Client: The target is a Fic/DOC family protein from Euryarchaeota, possibly just one domain of it.

Target sequence: MLVPLIMYEKGLIGSPMFYISAYLEQNRPAYYERLLAVSRDRDWNGWIAFFLHAIEEQAGTNGQKAKAILDLYDEMKRTVPEATRSQYAIAAIDALFGAPIFSSAEFYERSAIPKVSGAKILKDLEGNDVVEILQRGAGRRASTYAFPRLLAITEGNRL

Starting minibinder: MDYDELTKRTNSLVDRFDKYLSKNPDQEEAREALLNVKDYLLEIKDYRDELEESKDDDNKGIIALFDKILLEAYLSIYLFVSFVFDN

Here is the predicted structure of the unmutated complex.
């Protein structure tokens, strides 16, 4: 069990902390009204309904993300082989979907692609706008890349 | 926690809370929301299981993304259920 770091209002919230933070920030007046209704009117039913609607909205958003990730994955299975013409195309796709921001070193490690071949693949993917370089490496520092379309899905354009 | 254990614990929490709501009949809106959460989680799980059963693809990265999404959903439900039943 996570002990929520009940950060702090005592009294009405004496149990482990609940953390649908984005929804609560967008609905702060309703959140505070529900807390007052518990204290003033013992309206636990209103609080439970409010919280379940928060969880429901998050689950729906997560469902939309999963569908979008699958659609992107299907597209990359066509785009990456064409962009790279590499025997390692499938391994590269798998490594790309491991994280939306990654170092070249992480890419080589996750994909198990030899470094020379992996560097060529990343160059081809950048040249075809599949990935974007965020910071070029220098000496011992690896380059940092983004997979912008995955980043947009996982970070969400939704508020 | 591995994926099978996560799934079992999630189902147990949902079932436990569904039983609680069925004993509190003026909670029908809350029960409907819980069922929608369950439906969304099952959809994500089905996508994830289909990917894992594929024999032609190396897809460990995308499976890891889905496992992360499912873990976040489990934690949200777990914290809520703990709040309800530990009070």
């Amino acid at each position: 069990m996570l002990v929520p770091l009940i950060m702090y209002e005592k009294g009405l919230i004496g149990s482990p902390m609940f953390y649908i933070s984005a929804y609560l920030e967008q609905n702060r007046p309703a959140y505070y009204e529900r807390l007052l209704a518990v204290s003033r009117d013992r309206d636990w039913n209103g609080w439970i309904a409010f919280f379940l609607h928060a969880i429901e909205e998050q689950a729906g958003t997560n469902g939309q993300k999963a569908k979008a990730i699958l659609d992107l994955y299907d597209e990359m299975k066509r785009t990456v082989p064409e962009a790279t013409r590499s025997q390692y195309a499938i391994a590269a796709i798998d490594a790309l979907f491991g994280a939306p921001i990654f170092s070249s070193a992480e890419f080589y490690e996750r994909s198990a692609i030899p470094k020379v071949s992996g560097a060529k693949i990343l160059k081809d993917l950048e040249g075809n706008d599949v990935v974007e370089i965020l910071q070029r490496g220098a000496g011992r520092r690896a380059s940092t890349y983004a997979f912008p379309r995955l980043l947009a899905i996982t970070e969400g354009n939704r508020l | 926690m591995d994926y099978d254990e996560l799934t079992k614990r999630t189902n147990s929490l949902v079932d436990r809370f569904d039983k609680y709501l069925s004993k509190n009949p003026d909670q029908e809106e809350a029960r409907e929301a819980l069922l929608n959460v369950k439906d969304y989680l099952l959809e994500i799980k089905d996508y994830r299981d289909e990917l894992e059963e594929s024999k032609d693809d190396d897809n460990k990265g995308i499976i890891a993304l889905f496992d992360k999404i499912l873990l976040e959903a489990y934690l949200s439900i777990y914290l809520f259920v703990s709040f309800v039943f530990d009070n």

Consultant: All structures and binding changes here are computed, not measured, and reflect how a structure prediction model rates each variant's interface.

Client: What happens with F66->L and F80->N together? In the binder's third helix, F66 rests on the target's A66, I69 and L70, and F80 on its I48, F51, L52 and I55.

Consultant: Predicted affinity is far lower, and the model cannot place the binder with confidence. Both phenylalanines cover nonpolar patches, so shrinking one and making the other polar probably costs packing, though the blame cannot be divided.

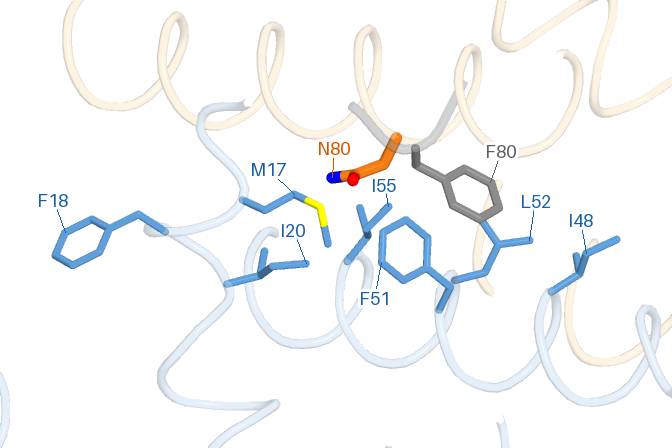
The binder's F80->N is shown near target I48, F51, L52 and I55, with the old side chain gray, the new one orange and target residues blue. These views use one predicted model apiece and draw its polar contacts as dashes; the text counts only contacts that most of the models share.

Client: What about A33->I, in the second helix? The alanine touches target L52 and E56.

Consultant: It comes out about level with the starting design in the prediction. Isoleucine keeps both contacts and adds target H53, while binder F17 reaches target I48. The extra bulk seems to fit without offering an advantage, so the start remains the incumbent.

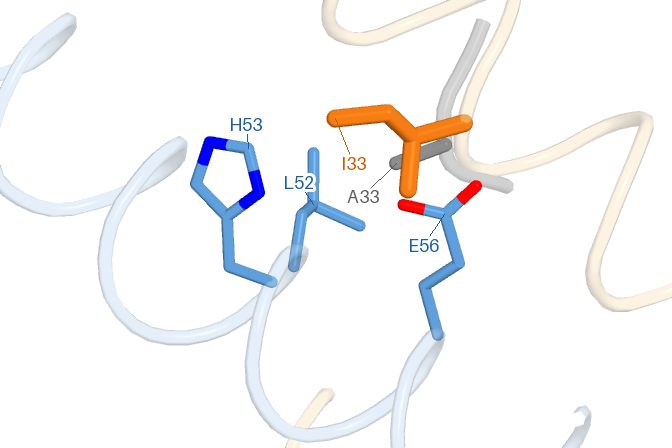
The binder's A33->I is shown with target L52, H53 and E56.

Client: And G61->Y? This glycine, early in the third helix, makes a backbone hydrogen bond to target D94.

Consultant: That variant is a better predicted binder and becomes the incumbent. Tyrosine keeps the backbone bond and lies against target D94, G98 and R110. Binder I62 gains its own backbone bond to D94, although binder L65 loses touch with target L150. The ring probably helps by covering surface that glycine leaves bare, and tyrosine suits such partly polar surroundings.

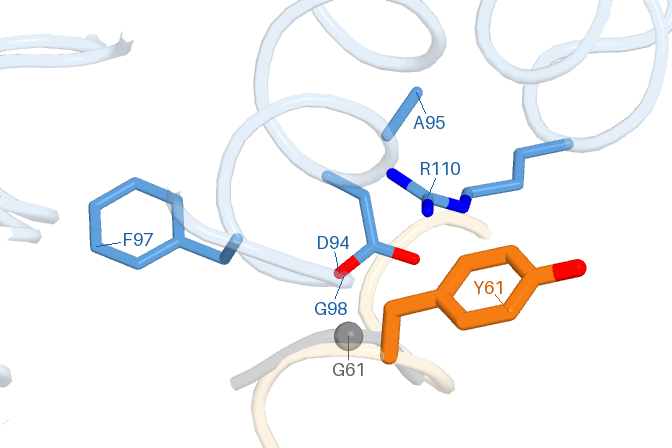
The binder's G61->Y is shown with target D94, G98 and R110.

Client: With Y61 in place, how does Y47->F with E72->A fare? Y47, in the second helix, touches target A66, K67 and L70; E72, in the third, touches target F18.

Consultant: It falls far behind the incumbent in the prediction, with no reliable placement on the target. One edit removes a hydroxyl and the other a charged side chain. Either could matter, and the old contacts do not say which.

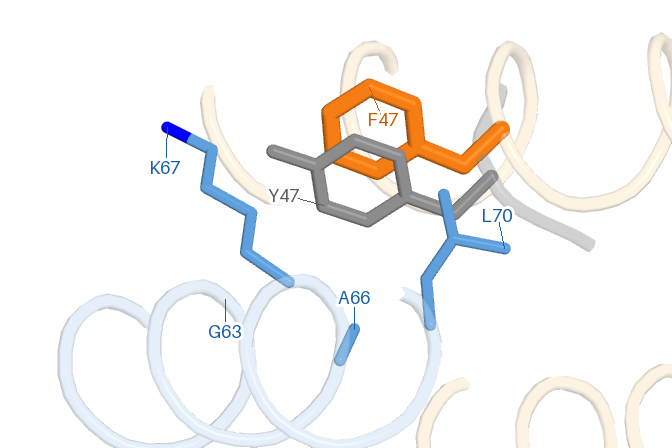
The binder's Y47->F is shown with target A66, K67 and L70.

Client: Take I62->M. This third-helix isoleucine sits against target I69, Y73 and F97, with its backbone bonded to D94.

Consultant: The result is a much poorer predicted binder whose position is uncertain. Methionine is also hydrophobic, but it is longer, unbranched and more flexible. I infer that this nonpolar cluster needs isoleucine's compact shape as well as its greasiness.

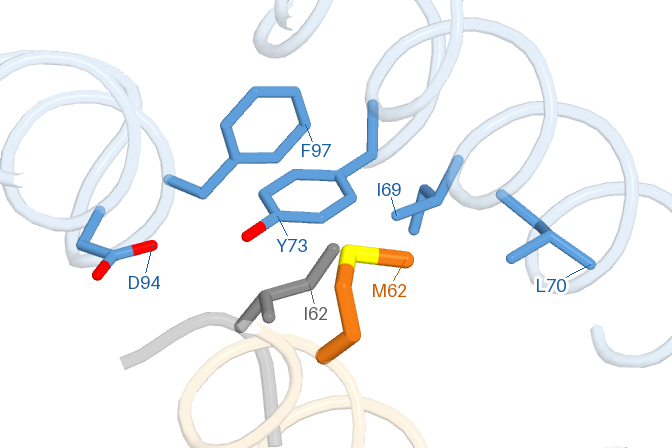
The binder's I62->M is shown with target I69, Y73, D94 and F97.

Client: What does N59->P do? The asparagine lies in the loop before the third helix and only grazes target Y73 and D94.

Consultant: Predicted affinity is essentially unchanged, and the incumbent stays. Proline grazes the same two residues. Nearby, binder D57 takes over from D58 against target I90, among other small shifts. The loop apparently tolerates a stiffer residue where the side chain contributes little.

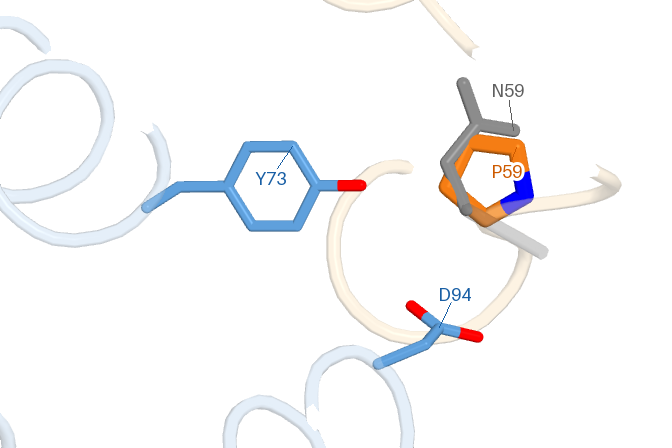
The binder's N59->P is shown with target Y73 and D94.

Client: How about F66->G alone, at the ring that covers target A66, I69 and L70?

Consultant: This comes out far behind in the prediction, and no trustworthy complex emerges. Deleting the side chain likely leaves a hole over that hydrophobic patch, and glycine may also loosen the helix.

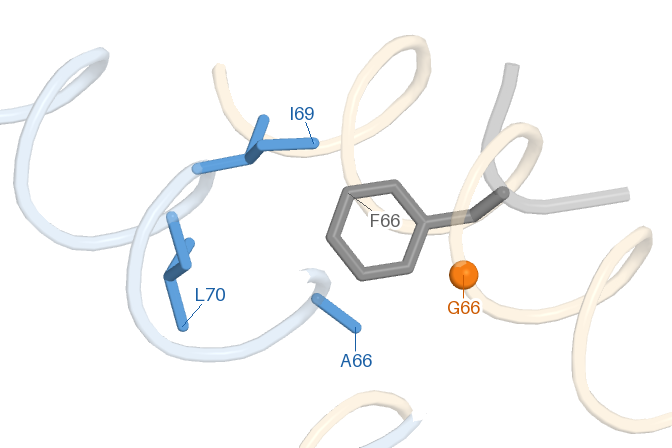
The binder's F66->G is shown with target A66, I69 and L70.

Client: And F80->L? In the incumbent, F80 contacts target W47, I48, F51, L52 and I55.

Consultant: Predicted affinity is lower. Leucine keeps I55 and picks up target I20, but loses the rest of the cluster. Binder Q27 gains a hydrogen bond to the backbone of target N45, which does not make up the difference. A broad aromatic ring probably spans this patch in a way leucine cannot.

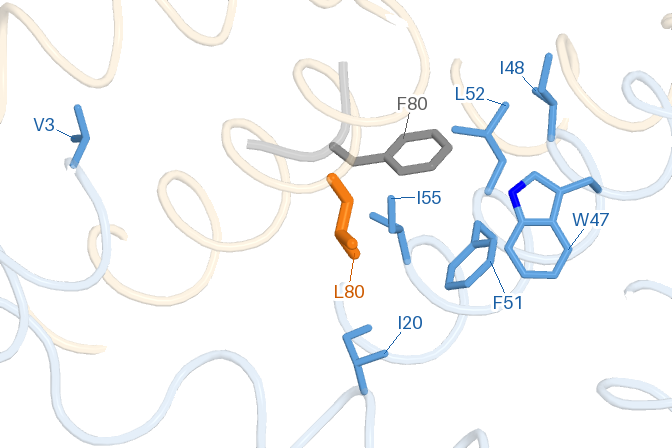
The binder's F80->L is shown with target I20, W47, I48, F51, L52 and I55.

Client: Suppose the edit is F66->H, again facing target A66, I69 and L70.

Consultant: It is a far poorer predicted binder, without a dependable binding arrangement. Histidine keeps a ring, but a smaller, polar one whose nitrogens would find few partners among those side chains. Taken with the glycine result, this suggests the site needs nonpolar bulk.

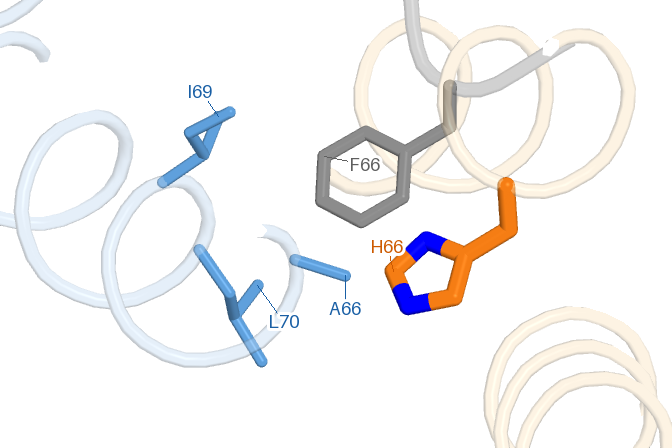
The binder's F66->H is shown with target A66, I69 and L70.

Client: What about I69->H in the binder's third helix? That isoleucine leans on target N62.

Consultant: Predicted affinity is much lower. Histidine only brushes target Y19 and N62. Farther away, binder E29 loses its hydrogen bond and packing with target H53, and binder L34 parts from target L52. Those distant losses suggest that the polar ring fits poorly and shifts how the binder sits.

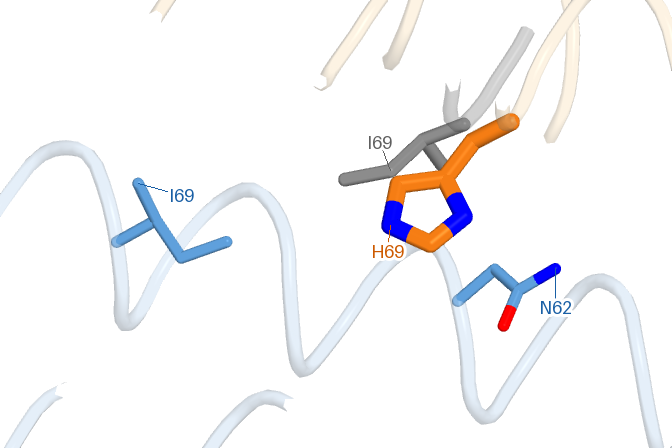
The binder's I69->H is shown with target N62 and I69.

Client: How does I44->S do? I44, in the second helix, lies over target N62, G63 and A66.

Consultant: The variant ends up far behind the incumbent in the prediction, and its docking is uncertain. The target's glycine and alanine leave a shallow stretch of helix that a bulky hydrophobic side chain can cover. Serine is probably too small and polar for that job.

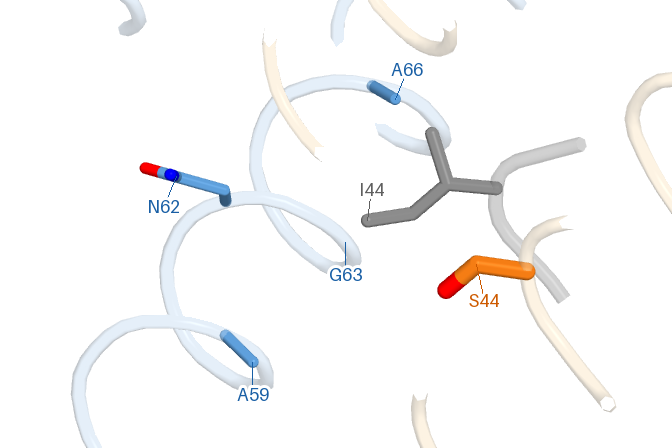
The binder's I44->S is shown with target N62, G63 and A66.

Client: Consider A30->R with A33->D, both in the second helix. A30 touches target A49, and A33 touches target L52 and E56.

Consultant: Together they make a much poorer predicted binder, which the model cannot seat confidently. Arginine may crowd the close approach to A49, while aspartate would put a negative charge beside E56 and against nonpolar L52. Either explanation is plausible, and neither is isolated.

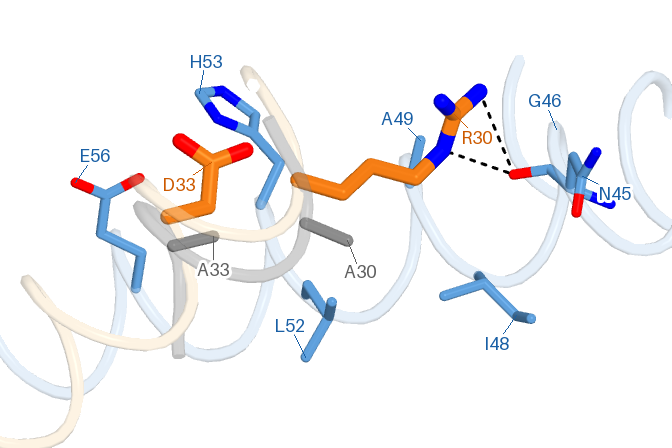
The binder's A30->R and A33->D are shown with target A49, L52, H53 and E56.

Client: What of Y40->Q with L75->S? Y40, in the second helix, rests on target A59 and G60. L75, in the third, has only glancing contact with target M7 and L12.

Consultant: The pair comes out ahead in the prediction and joins Y61 in the new incumbent. Glutamine still covers A59 and G60, and serine just skims target I13 and M17. Binder N24 gains a hydrogen bond to target N45, while binder D58 loses contact with target A91. Neither site seems to need its large side chain, but the contacts do not clearly explain the gain, and neither edit can take the credit alone.

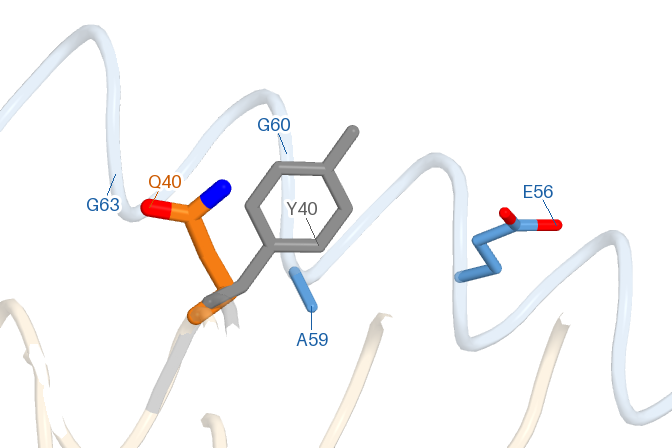
The binder's Y40->Q is shown with target A59 and G60.

Client: On that incumbent, what about Y47->I with N59->P? Y47 now touches target K67 and L70, and N59 still grazes target Y73 and D94.

Consultant: Predicted affinity is far lower. Isoleucine retains L70 but loses K67, while proline's light contacts match asparagine's. Binder N24 loses its bond to target N45, Q27 its packing there, and A30 its contact with target A49. Since N59->P is neutral on the earlier incumbent, I suspect the loss of tyrosine's reach, though this variant does not isolate it.

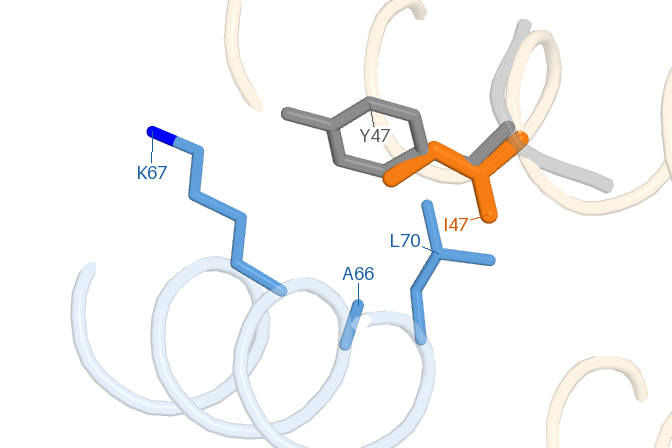
The binder's Y47->I is shown with target K67 and L70.

Client: And A33->I on this background, where the alanine still touches target L52 and E56?

Consultant: Here it is a poorer predicted binder than the incumbent. Isoleucine again adds target H53, and binder S76 gains a hydrogen bond to target Q58. However, binder N24 loses its bond to target N45, and binder A30 and N36 lose their packing on target A49 and E56, respectively. The bulk may push the helix outward, which the starting design seems to absorb more easily. An edit that is neutral in one setting need not be neutral in another.

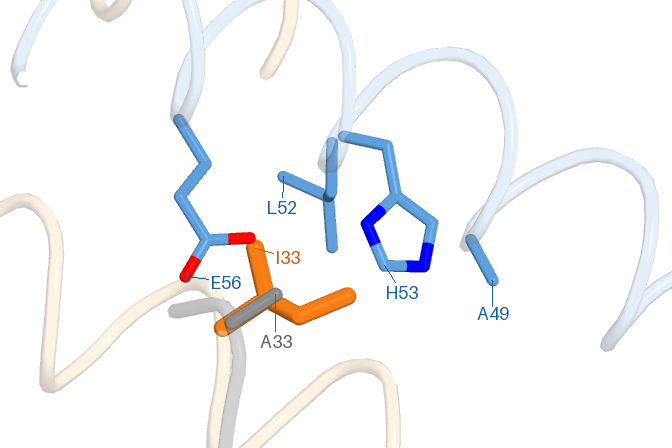
The binder's A33->I is shown with target A49, L52, H53 and E56.

Client: What about N36->Q with L65->F? N36, in the second helix, touches and hydrogen-bonds to target E56. L65, in the third, meets target I69.

Consultant: That variant trails far behind in the prediction, with no convincing bound structure. Both edits keep the general chemistry but add size. Glutamine could misalign the hydrogen bond, or phenylalanine could crowd I69; the pair cannot tell us which.

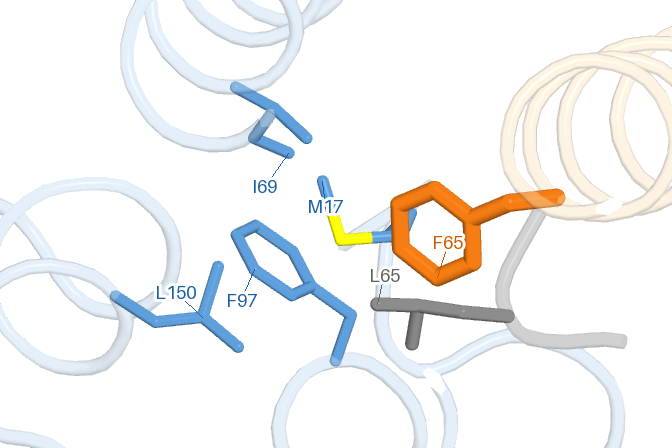
The binder's L65->F is shown with target M17, I69, F97 and L150.

Client: Which design is best overall?

Consultant: The incumbent carrying G61->Y, Y40->Q and L75->S. It is a far better predicted binder than the start, and the model is confident of its interface.

Final sequence: MDYDELTKRTNSLVDRFDKYLSKNPDQEEAREALLNVKDQLLEIKDYRDELEESKDDDNKYIIALFDKILLEAYSSIYLFVSFVFDN

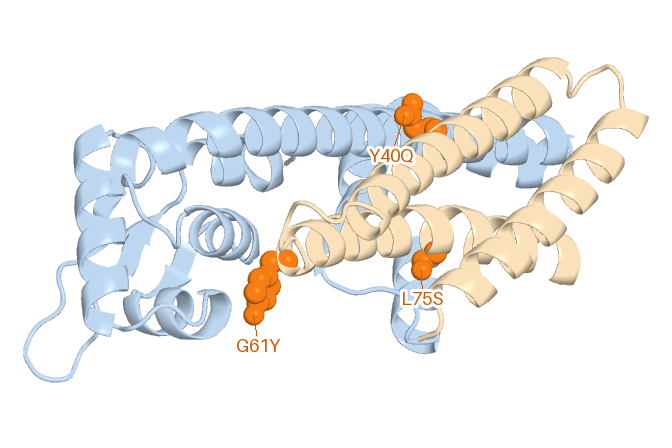
The final complex is shown with the target pale blue, the binder pale orange and the side chains that differ from the start as orange spheres.

Client: So what does this target want from a binder?

Consultant: The predictions favor closely fitted hydrophobic side chains along the target helix running from W47 to Y73. That means phenylalanine at binder 80 over the W47 to I55 cluster, phenylalanine at 66 against target A66 and I69, and isoleucine at binder 44, 62 and 69. At the start of the third helix, they favor tyrosine at 61 against target D94, G98 and R110, with the backbone of binder 60 to 62 bonded to D94.

They also favor a small alanine at binder 33 and, on evidence from paired edits only, keeping A30, N36, Y47, L65 and E72. Polar Q40 and S75 are favored as a pair, in a design that also has hydrogen bonds from binder N24 and Q27 to target N45 and a salt bridge from binder D57 to target K77. The predictions argue against shrinking the hydrophobic anchors, making them polar or adding charged residues at the close-packed alanines together. Even conservative swaps, such as methionine at 62 or leucine at 80, lower predicted affinity.